The surface covered by this nanobody joined a largely hydrophobic helical patch to two neighbouring loop segments. It belonged to a Rap1a immunity protein domain-containing protein from Comamonas, of which the sequence below may represent one domain.

Target: MRAFQGTAALLVALFCGPHLHAQQITGNELYQWLSEAKSSQAGITSDGQQTNIARGYVLGVTETLVSSKIICIPDGITRDQILDIMPMMLHAQPQLRHLNANRLVASALHDVFPCKPK

Starting nanobody: QVQLVESGGGLVQAGGSLRLSCTASGRTSDLVAMAWFRQAPGKERDRVSAIWFKYGLTWYHDSVKGRFTISRDNAKNTVYLQMNSLKPEDTAVYYCAAAEGNGGSSPEDYDYWGQGTQVTVSS

Predicted structure:
Amino acid sequence: MRAFQGTAALLVALFCGPHLHAQQITGNELYQWLSEAKSSQAGITSDGQQTNIARGYVLGVTETLVSSKIICIPDGITRDQILDIMPMMLHAQPQLRHLNANRLVASALHDVFPCKPK
Amino acid sequence: QVQLVESGGGLVQAGGSLRLSCTASGRTSDLVAMAWFRQAPGKERDRVSAIWFKYGLTWYHDSVKGRFTISRDNAKNTVYLQMNSLKPEDTAVYYCAAAEGNGGSSPEDYDYWGQGTQVTVSS
């Protein structure tokens, strides 16, 4: 009978996987994937998947900002209006497109929907 | 302090048009949104339309979509409400409101108010 008990239990701690994947979206990708010129009219299947990922990204950051009380979104503002802010800002300020997308989303939404000062 | 002055109200026949104006003066640099509210006799004050300044987002109550247009002249700190195809149910006192915060649907979300201007639509 084989006695391989001890060694298998010790492998759990070794899986510090790569953490590099989440930080690489910039304003360039957001602008391309969210722009009306690049929406469903192009008929591009891989762009459609990336467009949906970019939409989820913006809305996810938005929810975090709302729950942290960094921004205050009034009743009646739709998800599509929130999503439209990003290509409008990035169109107006192309010099910022190289910056990280999460910072750009936070800055743009805070400019539109600041909470009341105390 | 911010002061809001409305103008442009009046009497008009059904199907007609009016343009309301609201000019903000004073320390306006912290304003982020303006809205039009209306109050008919015996009713609550309801938001009709709103505009958020930074990217010009607009909102319209369903009862006025396609007939009313909100716009802003940044240089004059003035917001307009173009009211077309007016109906008798549009008869109300129209109030301009302004917010330093998010500018929600409730009157409590607005920091400054005008005196109101009467709009009367006769059939």
């Amino acid at each position: 009978m084989r006695a391989f008990q001890g060694t298998a239990a010790l492998l759990v701690a070794l899986f510090c996987g790569p953490h590099l994947h989440a930080q690489q979206i910039t304003g360039n990708e957001l602008y391309q994937w969210l722009s009306e010129a690049k929406s469903s009219q192009a008929g591009i299947t891989s762009d459609g998947q990336q467009t949906n990922i970019a939409r989820g990204y913006v809305l996810g950051v938005t929810e975090t900002l709302v729950s942290s009380k960094i921004i205050c979104i009034p009743d009646g503002i739709t998800r599509d209006q929130i999503l439209d802010i990003m290509p409008m800002m990035l169109h107006a300020q192309p010099q910022l497109r190289h910056l990280n997308a999460n910072r750009l989303v936070a800055s743009a939404l805070h400019d539109v929907f600041p909470c009341k000062p105390k | 302090q911010v002061q809001l002055v409305e103008s442009g109200g009046g009497l008009v026949q059904a199907g007609g048009s009016l343009r309301l104006s609201c000019t903000a003066s004073g320390r306006t640099s912290d304003l982020v949104a303006m809205a039009w509210f209306r109050q008919a006799p015996g009713k609550e004050r309801d938001r009709v339309s709103a505009i958020w300044f930074k990217y010009g987002l607009t909102w319209y109550h369903d009862s006025v979509k396609g007939r009313f247009t909100i716009s802003r002249d940044n240089a004059k700190n003035t917001v307009y409400l173009q009211m077309n195809s007016l109906k008798p149910e549009d008869t109300a006192v129209y109030y301009c409101a302004a917010a330093e915060g998010n500018g929600g649907s409730s009157p409590e979300d607005y920091d400054y108010w005008g005196q109101g201007t009467q709009v009367t639509v006769s059939s």

All structures and outcomes came from computational prediction, and real binding may differ. Each mutant was made from, and compared with, the best design so far, called the incumbent. Residues are numbered sequentially along each chain, without an antibody numbering scheme.

## Mutant 1: position 103

The CDR3 change p.Gly103Phe was predicted to bind more weakly than the starting design. The glycine had only grazed target Pro74, and the mutant could not be placed with confidence. An aromatic ring may have been too bulky for this edge of the interface.

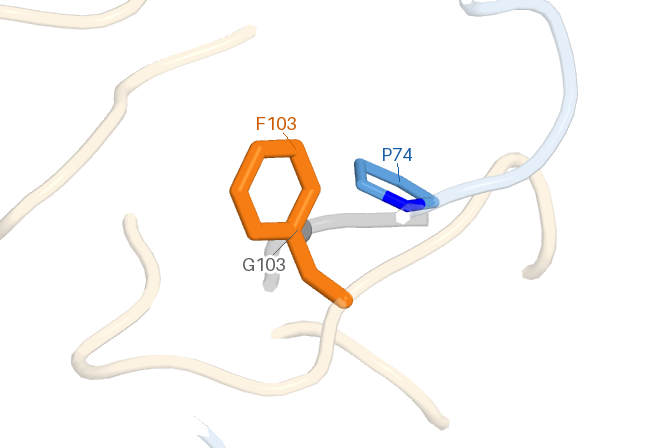
The p.Gly103Phe change near target Pro74, with the old side chain gray, the new one orange and target residues blue. Each close-up shows one of several predicted models, with close polar atoms joined by dashes; the text counts only contacts that most of the models share.

## Mutant 2: position 107

With p.Pro107Glu, also in CDR3, the score was essentially unchanged. Neither residue made lasting contact with the target, so the new charge had no evident partner there. The starting design remained the incumbent.

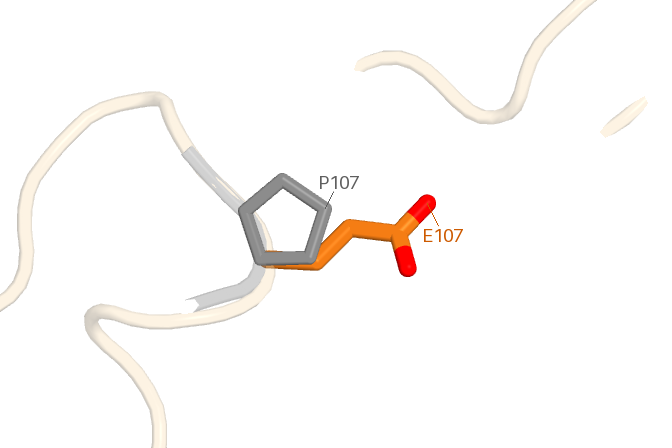
The p.Pro107Glu change, with no target residue near enough to draw.

## Mutant 3: position 104

Introducing p.Gly104Leu into CDR3 gave a far inferior design by the score. Gly104 had brushed target Pro74, whereas the leucine mutant had no reliable binding mode. The loop perhaps needed the small size or backbone freedom of glycine.

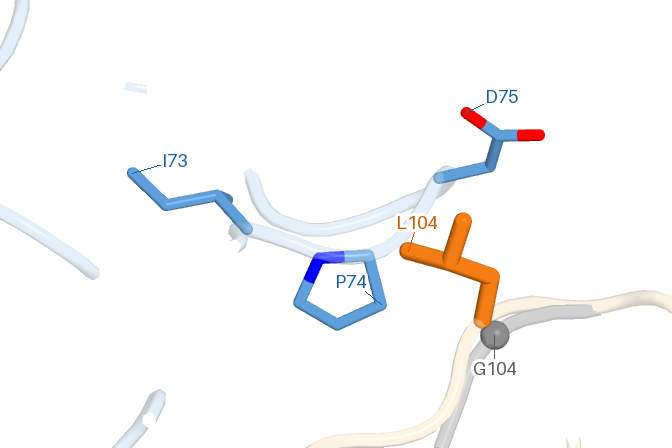
The p.Gly104Leu mutant laid onto the earlier design's pose, beside target Ile73, Pro74 and Asp75.

## Mutant 4: position 101

The CDR3 mutant p.Gly101Glu was predicted to bind much more weakly. The glycine had lain lightly against target Pro114, Cys115 and Lys116. Although glutamate could in principle pair with that lysine, no dependable complex emerged.

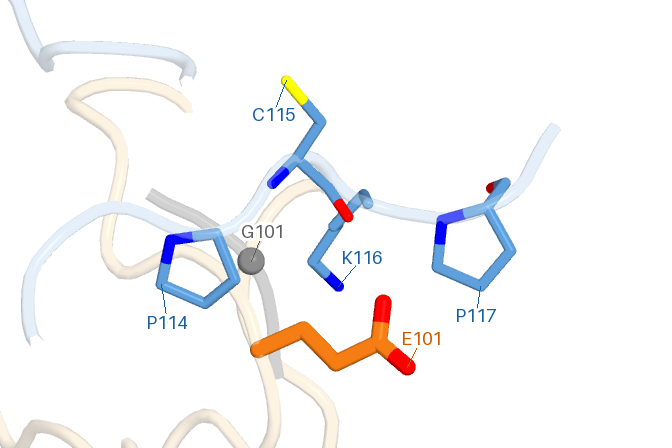
The p.Gly101Glu change with target Pro114, Cys115, Lys116 and Pro117.

## Mutant 5: position 101

The opposite charge, p.Gly101Lys, was also far inferior by the score. Again, light contact with target residues 114 to 116 gave way to an uncertain pose. Since both charges fared badly, limited room or a need for glycine's flexibility seemed likelier than the sign of the charge to be responsible.

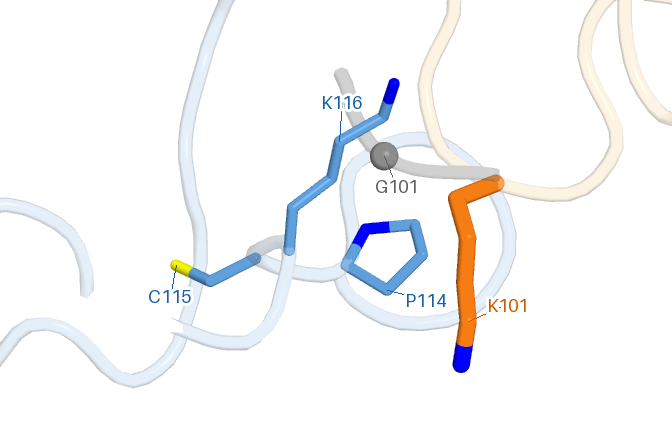
The p.Gly101Lys change with target Pro114, Cys115 and Lys116.

## Mutant 6: position 102

For p.Asn102Ile in CDR3, predicted binding was much weaker. Asn102 had rested against target Cys72 and Pro74, but the mutant's placement was unreliable. Although those neighbours were nonpolar, a branched hydrophobic side chain apparently could not substitute for the small polar amide.

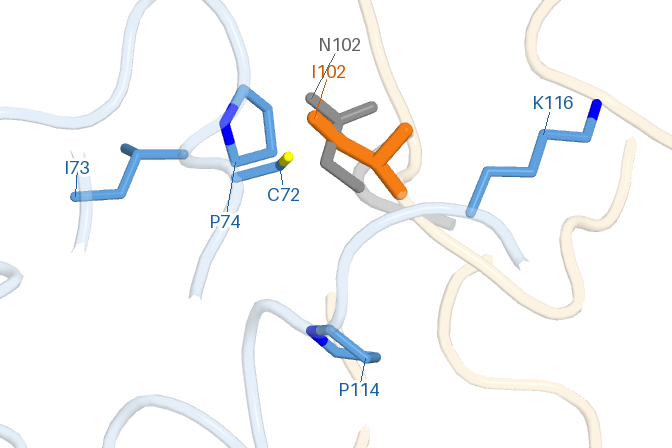
The p.Asn102Ile change among target Cys72, Ile73, Pro74, Pro114 and Lys116.

## Mutant 7: position 34

The CDR1 change p.Met34Val was superior by the score and became the incumbent. Neither residue consistently touched the target, so contacts did not explain the gain. This position usually faces into the nanobody core, where valine might have altered the support beneath the loops.

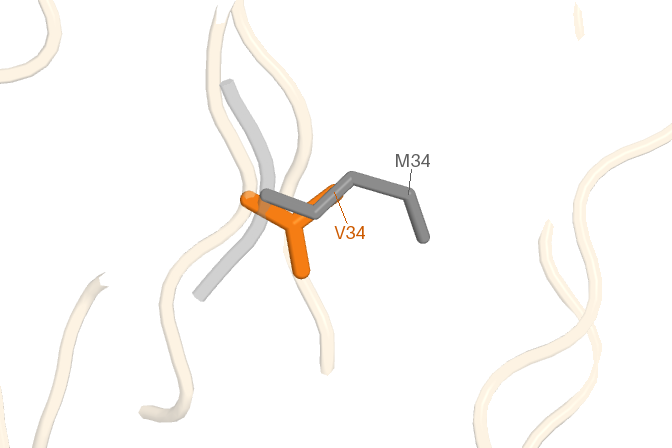
The p.Met34Val change, with no target residue within drawing range.

## Mutant 8: positions 55 and 105

Combining p.Tyr55Asn in CDR2 with p.Ser105Asp in CDR3 gave a design predicted to bind far more weakly, and its pose was uncertain. Tyr55 had covered target Ile85, Met88, Met89 and Val112, while Ser105 had hydrogen-bonded to target Asp75. Lost hydrophobic cover and repulsion between aspartates were both plausible causes, but could not be separated.

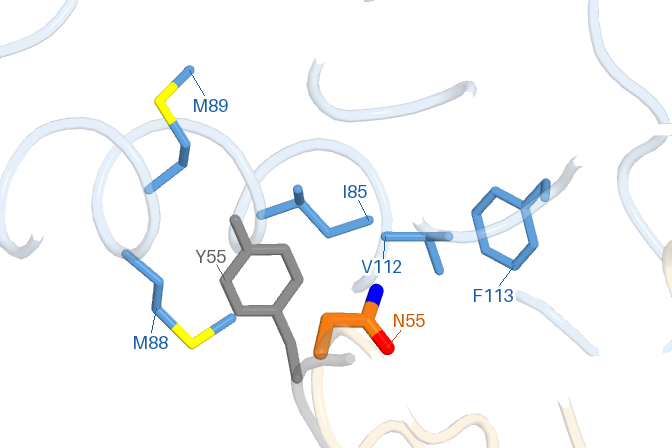
The p.Tyr55Asn change, with the mutant laid onto the earlier design's pose, beside target Ile85, Met88, Met89, Val112 and Phe113.

## Mutant 9: positions 57 and 107

Together, p.Leu57Ile in CDR2 and p.Pro107Glu in CDR3 were predicted to bind more tightly, and both were carried forward. Ile57 kept leucine's contacts with target Gln81 and Ile85 but not Phe113. Glu107 stayed clear of the target, while the backbone of binder Ser105 gained a hydrogen bond to target Asp75. The earlier neutrality of p.Pro107Glu hinted that isoleucine fitted the helical patch better, but p.Leu57Ile was never tested alone.

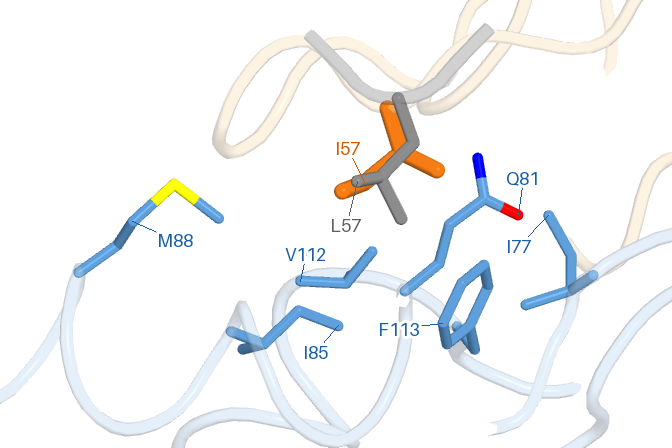
The p.Leu57Ile change with target Ile77, Gln81, Ile85, Met88, Val112 and Phe113.

## Mutant 10: position 109

By the score, the CDR3 change p.Asp109Phe was far inferior to the incumbent. Asp109 had hydrogen-bonded through its backbone to target Lys116, and the mutant lacked a trustworthy pose. Phenylalanine has the same backbone groups, so the cost perhaps came from distorting the loop or removing negative charge near the lysine.

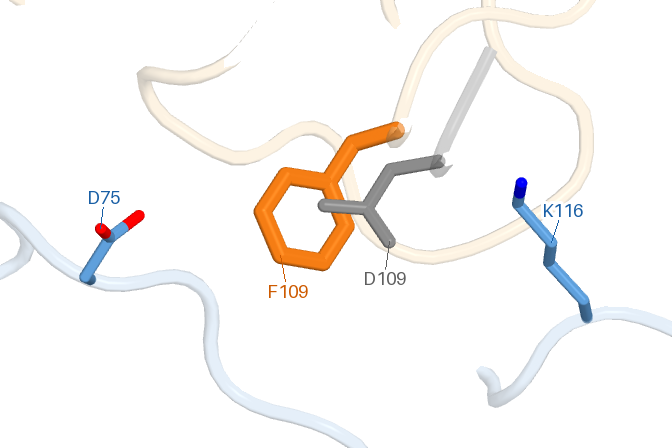
The p.Asp109Phe change with target Asp75 and Lys116.

## Mutant 11: position 102

The p.Asn102Tyr mutant was predicted to bind more weakly. Tyrosine retained contact with target Cys72 and Pro74 and lay against Pro114 and Lys116, but the backbone-to-backbone hydrogen bond between Asn102 and Pro114 disappeared. Binder Val32 also left target Pro114, binder Lys54 left target Asp111, and framework Arg47 lost its hydrogen bond to the backbone of target Asp75. The ring seemed to gain local packing by unsettling the wider interface.

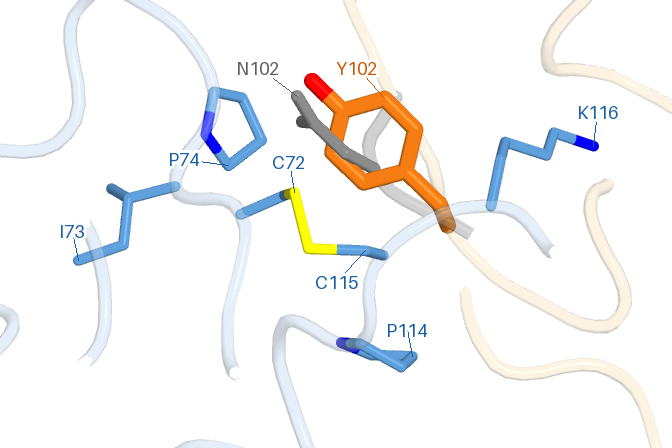
The p.Asn102Tyr change among target Cys72, Ile73, Pro74, Pro114, Cys115 and Lys116.

## Mutant 12: position 103

A design carrying p.Gly103Ser was superior by the score and replaced the incumbent. Like glycine, serine only skimmed target Pro74. However, neighbouring Asn102 now packed against target Cys115 and Lys116 and hydrogen-bonded to the Lys116 backbone, while binder Ser105 lost its backbone bond to target Asp75. Serine may have favored a loop shape that seated Asn102 better, while being small enough to fit where phenylalanine had been unfavorable.

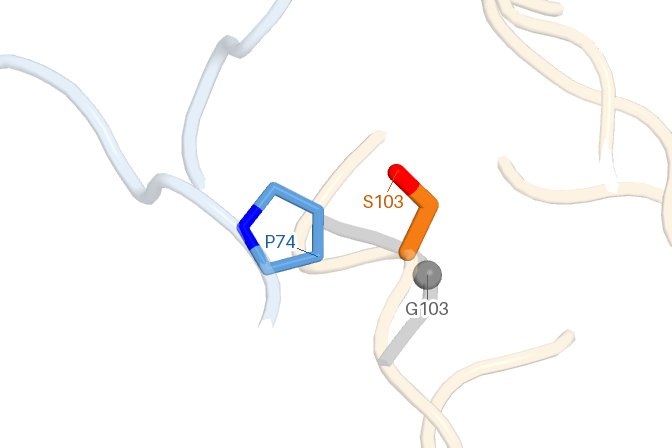
The p.Gly103Ser change beside target Pro74.

## Mutant 13: positions 53 and 55

The CDR2 pair p.Phe53Lys and p.Tyr55Phe left predicted binding about the same, and neither was kept. Unlike Phe53, which had no stable target contact, Lys53 packed against target Asp111, forming a salt bridge and a hydrogen bond to its backbone. Phe55 preserved tyrosine's hydrophobic contacts, suggesting that the hydroxyl was dispensable for packing. Binder Ile57 reached target Phe113, while binder Lys54 left target Val112. The cost of desolvating the new charge may have offset its interactions.

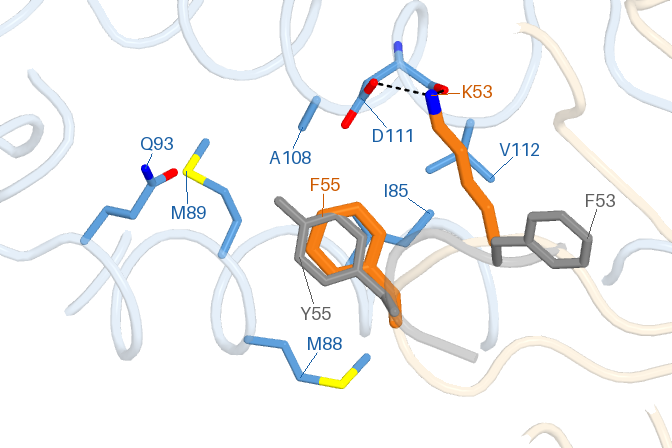
The p.Phe53Lys and p.Tyr55Phe changes with target Ile85, Met88, Met89, Gln93, Ala108, Asp111 and Val112.

## Mutant 14: positions 55 and 57

Pairing p.Tyr55Leu with the reversion p.Ile57Leu was far inferior by the score. Tyr55 had covered the hydrophobic patch and Ile57 had met target Gln81 and Ile85, but the mutant could not be positioned reliably. Earlier incumbents had tolerated Leu57, which cast suspicion on the lost aromatic ring without isolating its effect.

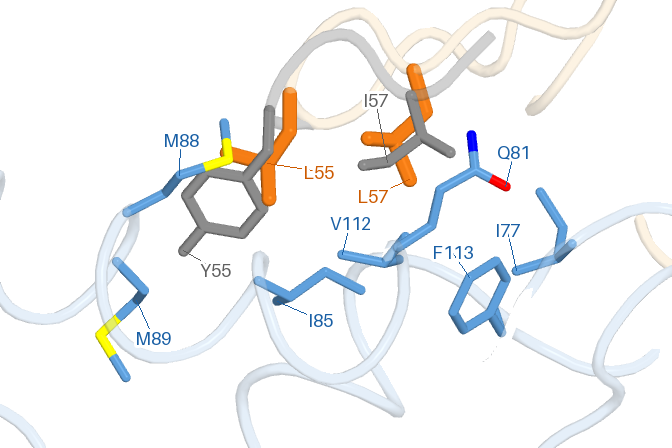
The p.Tyr55Leu and p.Ile57Leu changes with target Ile77, Gln81, Ile85, Met88, Met89, Val112 and Phe113.

## Mutant 15: positions 55 and 102

With p.Tyr55Met and p.Asn102Met, the nanobody was predicted to bind much more weakly. Met55 touched the same target residues as tyrosine. Met102 lay against target Cys72 and Pro74, losing asparagine's packing on Cys115 and Lys116 and its hydrogen bonds to the Pro114 and Lys116 backbones. The visible losses were thus at position 102, although Met55 could also have contributed.

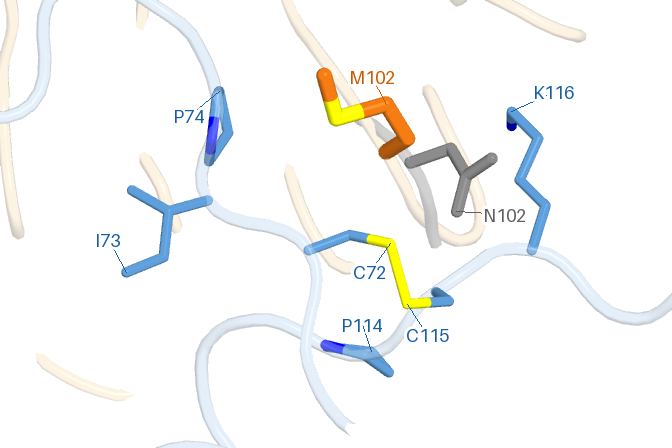
The p.Asn102Met change among target Cys72, Ile73, Pro74, Pro114, Cys115 and Lys116.

## What the predictions favored

The best design was mutant 12, which carried p.Met34Val, p.Leu57Ile, p.Gly103Ser and p.Pro107Glu. It was far superior to the start by the score, and its interface was modelled with confidence.

Final nanobody: QVQLVESGGGLVQAGGSLRLSCTASGRTSDLVAVAWFRQAPGKERDRVSAIWFKYGITWYHDSVKGRFTISRDNAKNTVYLQMNSLKPEDTAVYYCAAAEGNSGSSEEDYDYWGQGTQVTVSS

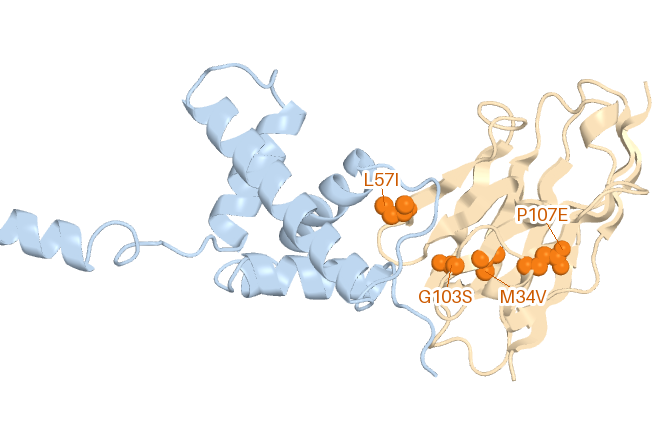
The whole final complex, with the target pale blue, the binder pale orange and side chains differing from the start as orange spheres.

On the helical patch, the predictions favored hydrophobic cover from CDR2: an aromatic ring at binder position 55 over target Ile85, Met88, Met89 and Val112, and Ile57 against target Gln81 and Ile85. Several unvaried binder residues completed the interface. Trp52 lay on target Pro74, Ile77 and Phe113, Trp59 on Gly76 and Val32 on Pro114. The Thr58 backbone hydrogen-bonded to target Gln81, and Lys54 formed a salt bridge with target Asp111.

Along target Pro114 to Lys116, the predictions favored a compact, polar CDR3. Binder Asn102 hydrogen-bonded to the target backbone, flanked by glycines at 101 and 104 and a small serine at 103. Target Lys116 was held by the backbone of binder Asp109 and a salt bridge from binder Asp111. The predictions argued against larger side chains at 101 and 104, an aromatic ring at 103 or 109, and hydrophobic replacements for Asn102. Non-aromatic residues at 55 also appeared best avoided, although each was tested only alongside another change.